# Reading a minibinder's interface with a LAGLIDADG endonuclease

The target is a LAGLIDADG homing endonuclease domain-containing protein from the Microgenomates group: MNLKKRSQQIHSTPLSGGREKPNRLSDDYIVGLTDGEGCFYVATRVPNRTHKSRVEMHFFIKLREDELPLLKKVQKFFDCGGVYYQKEYRANQKNCYRFGVTAQKDLHEKIIPFFDKNQLHSKKLKNYLLFRRIALMVKNGEHKSNEGYKKIRQLKSQMNRGSLDAGKPLV

The starting binder has 81 residues: MDKELREVFEGMFALLESEGRTEEEVYRHMDEAERLEAKFNRMLKKNPKEYAGDWWTIPELVDRLSDKWYDELEEIARRAQ

This is the structural model for those sequences.
Amino acid sequence: MNLKKRSQQIHSTPLSGGREKPNRLSDDYIVGLTDGEGCFYVATRVPNRTHKSRVEMHFFIKLREDELPLLKKVQKFFDCGGVYYQKEYRANQKNCYRFGVTAQKDLHEKIIPFFDKNQLHSKKLKNYLLFRRIALMVKNGEHKSNEGYKKIRQLKSQMNRGSLDAGKPLV
Amino acid sequence: MDKELREVFEGMFALLESEGRTEEEVYRHMDEAERLEAKFNRMLKKNPKEYAGDWWTIPELVDRLSDKWYDELEEIARRAQ
Repeated sequence: MNLKKRSQQIHSTPLSGGREKPNRLSDDYIVGLTDGEGCFYVATRVPNRTHKSRVEMHFFIKLREDELPLLKKVQKFFDCGGVYYQKEYRANQKNCYRFGVTAQKDLHEKIIPFFDKNQLHSKKLKNYLLFRRIALMVKNGEHKSNEGYKKIRQLKSQMNRGSLDAGKPLV
Repeated sequence: MDKELREVFEGMFALLESEGRTEEEVYRHMDEAERLEAKFNRMLKKNPKEYAGDWWTIPELVDRLSDKWYDELEEIARRAQ
């Protein structure tokens, strides 16, 4: 997966200049929004004959497309990540925007410190703690060994796999 | 959804529904997924405004395929013992 290309960065134009107050989100608001709509996602790629195993980690919040202004405020709050448009082809599903953070530097410097200090209140806390543990293993290069990769997959299997958006397209 | 994008998604879902019974079959499925992903990446590069909204689903499909292939390779190895 190549989220680092940021092919949709044109959608992440900052909100208009000047002061961001009083519309700046509070810490508690971000926690509540994440409890309701946030996802701590781990993607793994099994090695093949030409490519080594990979572990990719994402924090994202996906909302209906009419909530683009809110996602821009979330991007400003964390001071990282992008806001990306996402088409939907499944029946009765609406197009969305996604605020997403994929860079390991941003996860370790901005996302993890925030949620360590501002604890989630829902069942997503378990997913966050597993995500956090995997992020530390990746930072230490543990994913590069067969043993470490297998352990990461064991931790991933304990995570609640939220609904993935990739359903079969309808005619 | 245009014809080219539909072919990519349908190819990916066909792989999700397939069964790899030998290592060689699983590696062939991996090669096909790589071909489909490369095709999408070329489409995205050529017409980024048209396909920017589809970028997130392809990696999620690949993640599902990777989970499937890992399980298949483990089962193949187990049966060979």

The binder's third helix lies across target strands bearing Tyr41, Arg45 and Arg98, reaching helical Arg153 and Lys156. Target loops around Val46, Lys87 and Ala166 flank it. All structures and outcomes here are model predictions, not experimental results. Mutations always refer to the binder.

## Trial 1

What does p.Trp55Tyr/p.Tyr70Phe do, when Trp55 has no steady contact and Tyr70 rests against target Val46, Tyr149 and Arg153?

The pair is superior by the score and becomes the current lead. Phe70 keeps those partners and adds target Arg45 and Pro47, while Tyr55 makes no lasting contact. Dropping the hydroxyl may suit this partly nonpolar patch, though neither mutation is isolated.

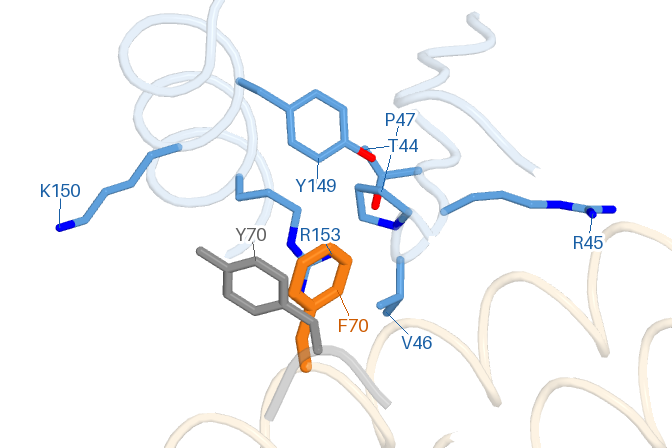
Binder p.Tyr70Phe (old side chain gray, new orange) is shown with target Val46, Pro47, Tyr149 and Arg153 (blue). Each close-up shows one of several predicted models, with close polar atoms joined by dashes; some don't hold up in repeat predictions, and the text doesn't count them.

## Trial 2

Thr57 grazes target Gln86, Lys87 and Ala166, while Glu60 touches target Tyr41 and salt-bridges Arg98. How does p.Thr57Asn/p.Glu60Gln fare?

By the model, it is far less likely to bind. Asn57 meets target Ala166, and Gln60 exchanges its contacts for Leu164. Either substitution could be responsible.

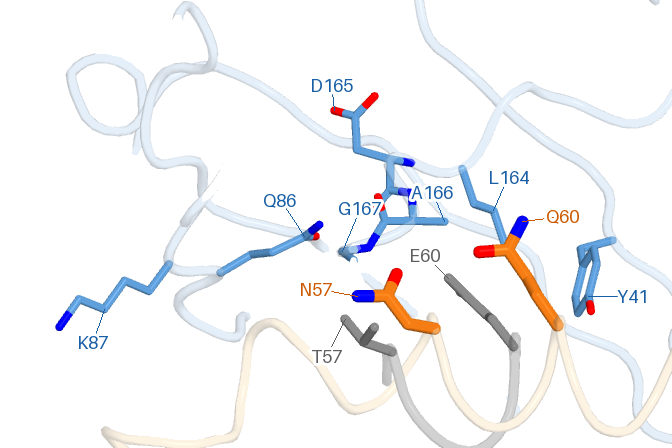
Binder p.Thr57Asn/p.Glu60Gln appears with target Tyr41, Gln86, Leu164 and Ala166.

## Trial 3

What follows from p.Tyr55Trp/p.Thr57Asn, which reverts the noncontacting Tyr55 and replaces the lightly engaged Thr57?

The result is inferior by the score. Trp55 finds no steady partner, while Asn57 hydrogen-bonds to target Gln86 and the Lys87 backbone. Asparagine appears in both setbacks, perhaps because it supports a helix poorly, but it is never tested alone.

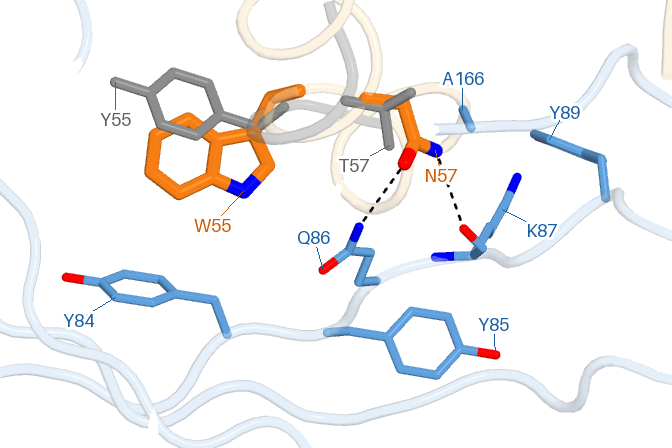
Binder p.Thr57Asn/p.Tyr55Trp is drawn with target Gln86, Lys87 and Ala166.

## Trial 4

Met30 contacts target Val46 and Asn48, and Pro59 only brushes target Tyr41. Does p.Met30Ile/p.Pro59Phe help?

This design is more likely to bind, by the model, and becomes the current lead. Ile30 retains only Val46, while Phe59 covers target Tyr41, Ala43 and Glu56. The ring plausibly fills space over the strands, and removing proline may steady the helix, although Ile30 could contribute.

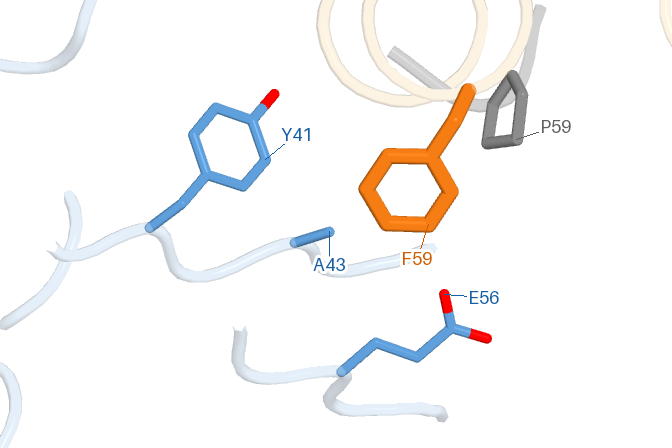
Binder p.Pro59Phe is shown beside target Tyr41, Ala43 and Glu56.

## Trial 5

Glu37 salt-bridges target Arg45, and Arg64 hydrogen-bonds to the backbone of target Leu164. What is the effect of p.Glu37Leu/p.Arg64Lys?

The score is about level, so the current lead stays. Leu37 merely skims Arg45, and Lys64 skims target Ala166. Both polar links seem dispensable, perhaps because water competes for them.

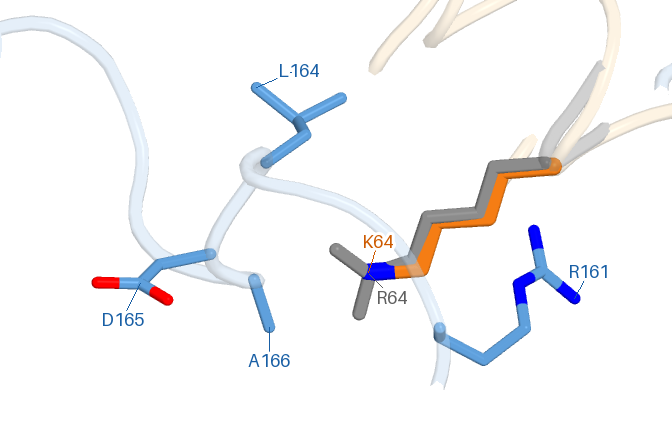
Binder p.Arg64Lys appears near target Arg161, Leu164 and Ala166.

## Trial 6

How does p.Glu34Leu/p.Phe59Glu compare, given Glu34's hydrogen bonds to target Asn48 and Thr50, and Phe59's seat on target Tyr41, Ala43 and Glu56?

It is far inferior by the score. Leu34 hardly reaches Asn48, and Glu59 puts negative charge beside target Glu56. Repulsion and lost packing probably combine, with the missing hydrogen bonds another possible cost.

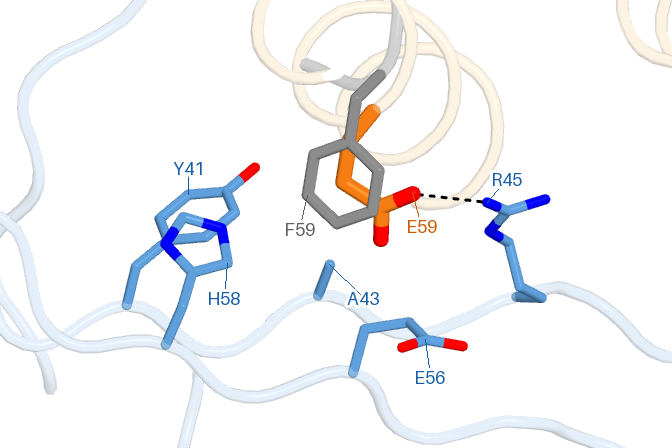
Binder p.Phe59Glu is drawn with target Tyr41, Ala43, Glu56 and His58.

## Trial 7

In the current lead, Met1 leans on target Tyr89 and Thr57 hydrogen-bonds to target Gln86. What happens with p.Met1Ala/p.Thr57Glu?

Binding becomes much less likely, by the model. Ala1 loses contact, and Glu57 keeps the Gln86 bond but approaches negatively charged target Glu88. Backbone bonds from binder Glu50 and Gly53 to target Lys87 disappear. Repulsion may displace this loop, though the lost methionine could also matter.

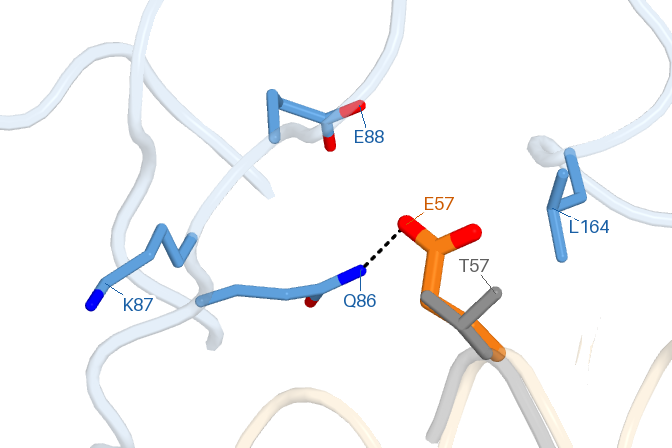
Binder p.Thr57Glu is shown with target Gln86, Lys87 and Glu88.

## Trial 8

Tyr27 lies against target Val46 and Asn48, while Asp67 salt-bridges target Arg153, Lys156 and Arg161. Where does p.Tyr27Glu/p.Asp67Trp land?

By the score, it is markedly inferior. Glu27 has no steady partner, and Trp67 lies against target Lys156, Ser157 and Arg161. A bulky neutral ring cannot balance this positive cluster, a likely source of the decline.

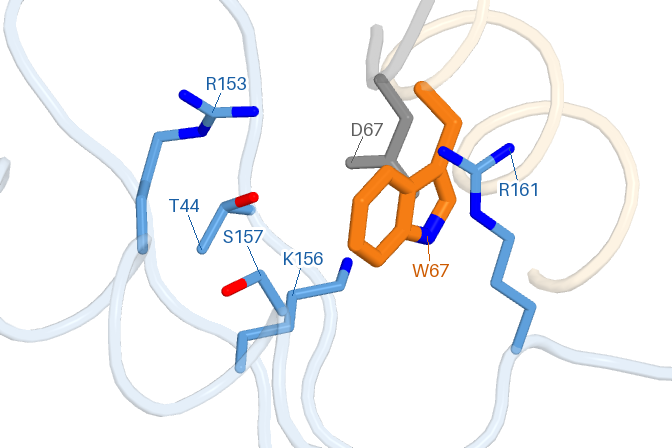
Binder p.Asp67Trp appears with target Arg153, Lys156, Ser157 and Arg161.

## Trial 9

Met1 touches target Tyr89, whereas Phe13 currently lacks a steady contact. Is p.Met1Arg/p.Phe13Leu an improvement?

The model rates it less likely to bind. Neither new side chain engages the target, and the backbone bonds to target Lys87 are lost again. Methionine may help position that end of the binder, or Phe13 may support its fold.

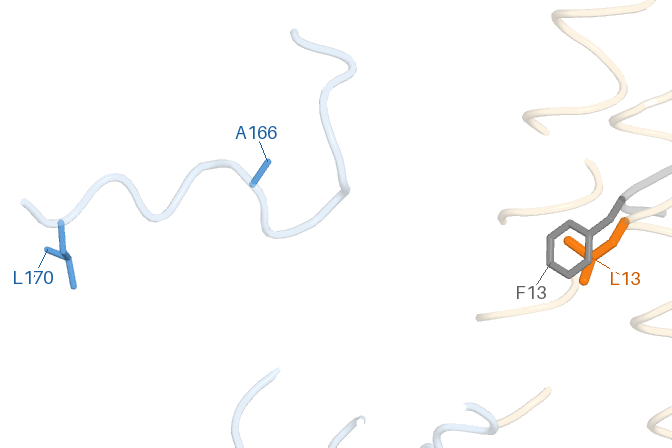
Binder p.Phe13Leu is drawn with target Ala166 and Leu170.

## Trial 10

What does p.Tyr27Lys do alone, replacing the ring that meets target Val46 and Asn48?

The design is about as likely to bind, by the model, and is not adopted. Lys27 makes no steady contact, while binder Ser66 and Trp69 pack against Val46, possibly compensating. The ring seems optional, which points toward Asp67 as the larger loss in trial 8.

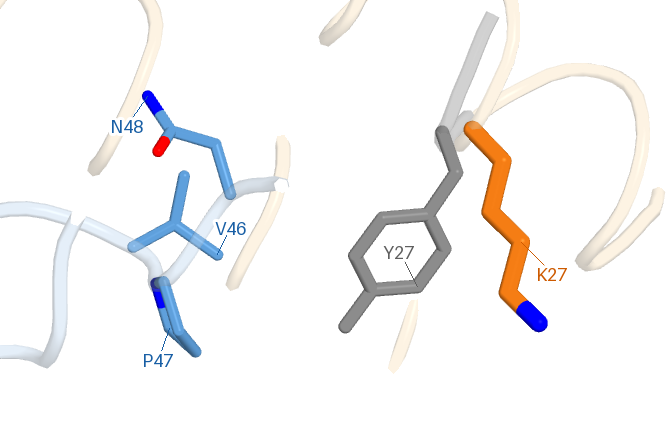
Binder p.Tyr27Lys is shown near target Val46, Pro47 and Asn48.

## Trial 11

Leu5 grazes target Tyr89, and Ser66 hydrogen-bonds to the backbone of target Thr44 and Val46. How does p.Leu5Ala/p.Ser66Ala turn out?

The score hardly moves, and the current lead stands. Ala5 loses contact and Ala66 nestles against target Arg45. The backbone bonds to target Lys87 vanish, but binder Glu50 gains a salt bridge to it. New contacts and alanine's helix preference may offset the losses.

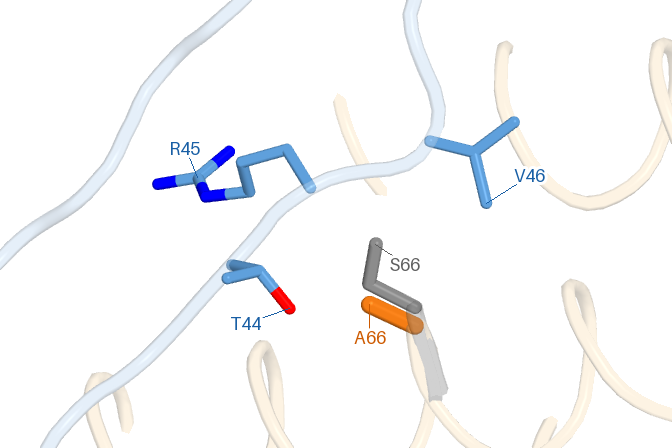
Binder p.Ser66Ala appears beside target Thr44, Arg45 and Val46.

## Trial 12

With Phe13 unengaged and Phe59 covering target Tyr41, Ala43 and Glu56, what comes of p.Phe13Trp/p.Phe59Leu?

This variant is inferior by the score. Trp13 reaches target Gly167 and Lys168, and Leu59 trades Ala43 for His58. A flat ring may fit the strands better than leucine, although Trp13 could share the blame.

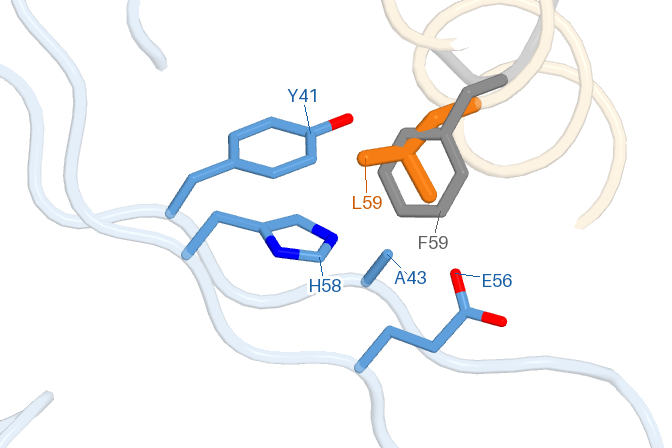
Binder p.Phe59Leu is drawn with target Tyr41, Ala43, Glu56 and His58.

## Trial 13

Glu60 forms a salt bridge with target Arg98. What does p.Glu60Gln do by itself?

It is superior by the score and becomes the current lead. Gln60 packs against target Tyr41, Leu164 and Asp165, and hydrogen-bonds to the Ser163 and Asp165 backbone. Unlike glutamate, the neutral amide can donate hydrogen bonds and sit near Asp165 without repulsion, which probably outweighs the lost bridge. Trial 2's decline may therefore reflect Asn57, or the earlier background with Pro59.

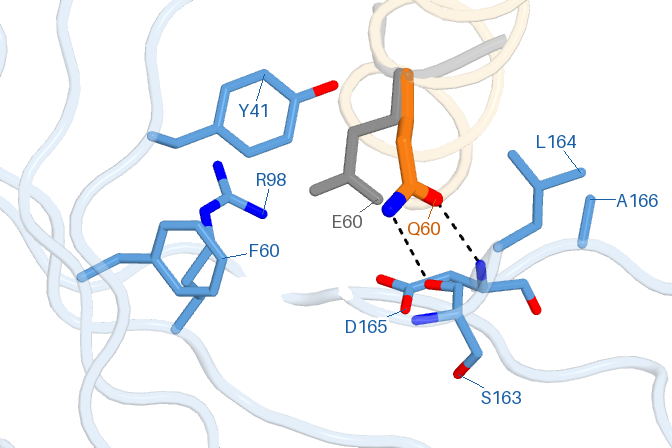
Binder p.Glu60Gln is shown with target Tyr41, Arg98, Ser163, Leu164 and Asp165.

## Trial 14

Met1 contacts target Tyr89, and Glu10 contacts target Pro169. How does p.Met1Phe/p.Glu10Asn perform?

By the model, it is far less likely to bind. Phe1 touches both target residues, Asn10 scarcely reaches Pro169, and binder Gly53 loses its bond to target Lys87. These contacts do not clearly explain so large a drop.

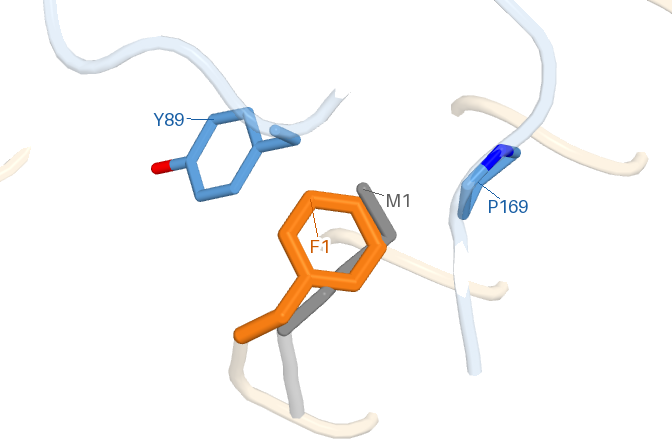
Binder p.Met1Phe appears with target Tyr89 and Pro169.

## Trial 15

Gly53 forms a backbone-to-backbone hydrogen bond with target Lys87. What is the effect of p.Gly53Leu?

The mutant is far inferior by the score and is not kept. Leu53 loses that bond and only brushes target Gln86, while binder Gln60 loses its hold on Ser163 and Leu164. Glycine probably permits a close approach that leucine obstructs.

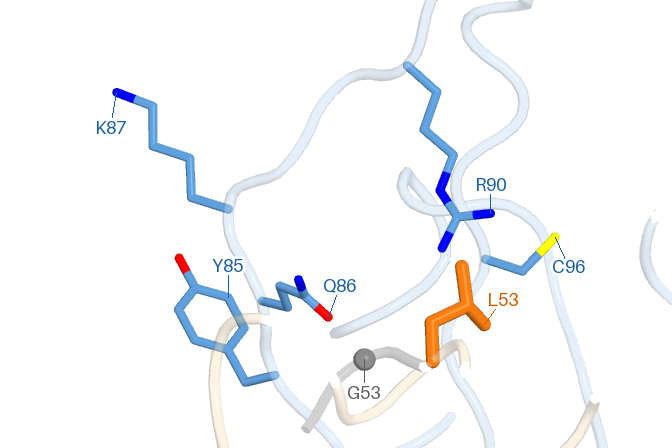
Binder p.Gly53Leu is drawn with target Tyr85, Gln86, Lys87 and Arg90.

## The resulting design

The best design, from trial 13, carries p.Met30Ile/p.Trp55Tyr/p.Pro59Phe/p.Glu60Gln/p.Tyr70Phe. It is far superior to the start by the score, with a confidently predicted interface.

Its sequence is: MDKELREVFEGMFALLESEGRTEEEVYRHIDEAERLEAKFNRMLKKNPKEYAGDYWTIFQLVDRLSDKWFDELEEIARRAQ

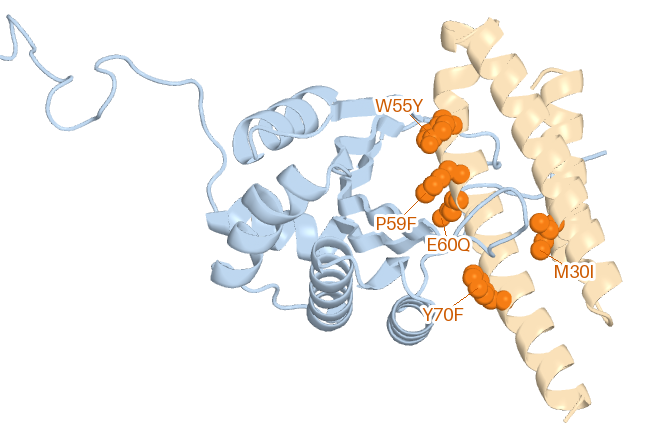
The final complex shows the target in pale blue, the binder in pale orange and side chains differing from the start as orange spheres.

## What this target wants

The predictions favor an interface carried by the binder's third helix. Single mutations support glycine at 53, against target Lys87, and glutamine at 60, beside the target's Ser163–Asp165 backbone. Paired mutations suggest phenylalanine at 59 over target Tyr41 and Ala43, phenylalanine at 70 by target Val46 and Pro47, and aspartate at 67 facing target Arg153 and Lys156. Binder Trp56 and Asp63 are well engaged but untested.

Binder positions 5, 27, 37, 64 and 66 tolerate some change. The predictions discourage bulk at 53, losing the charge at 67, and acids at 57 or 59, near target Glu88 and Glu56. Binder Met1, Phe13 and Thr57 seem best retained, though none is changed alone.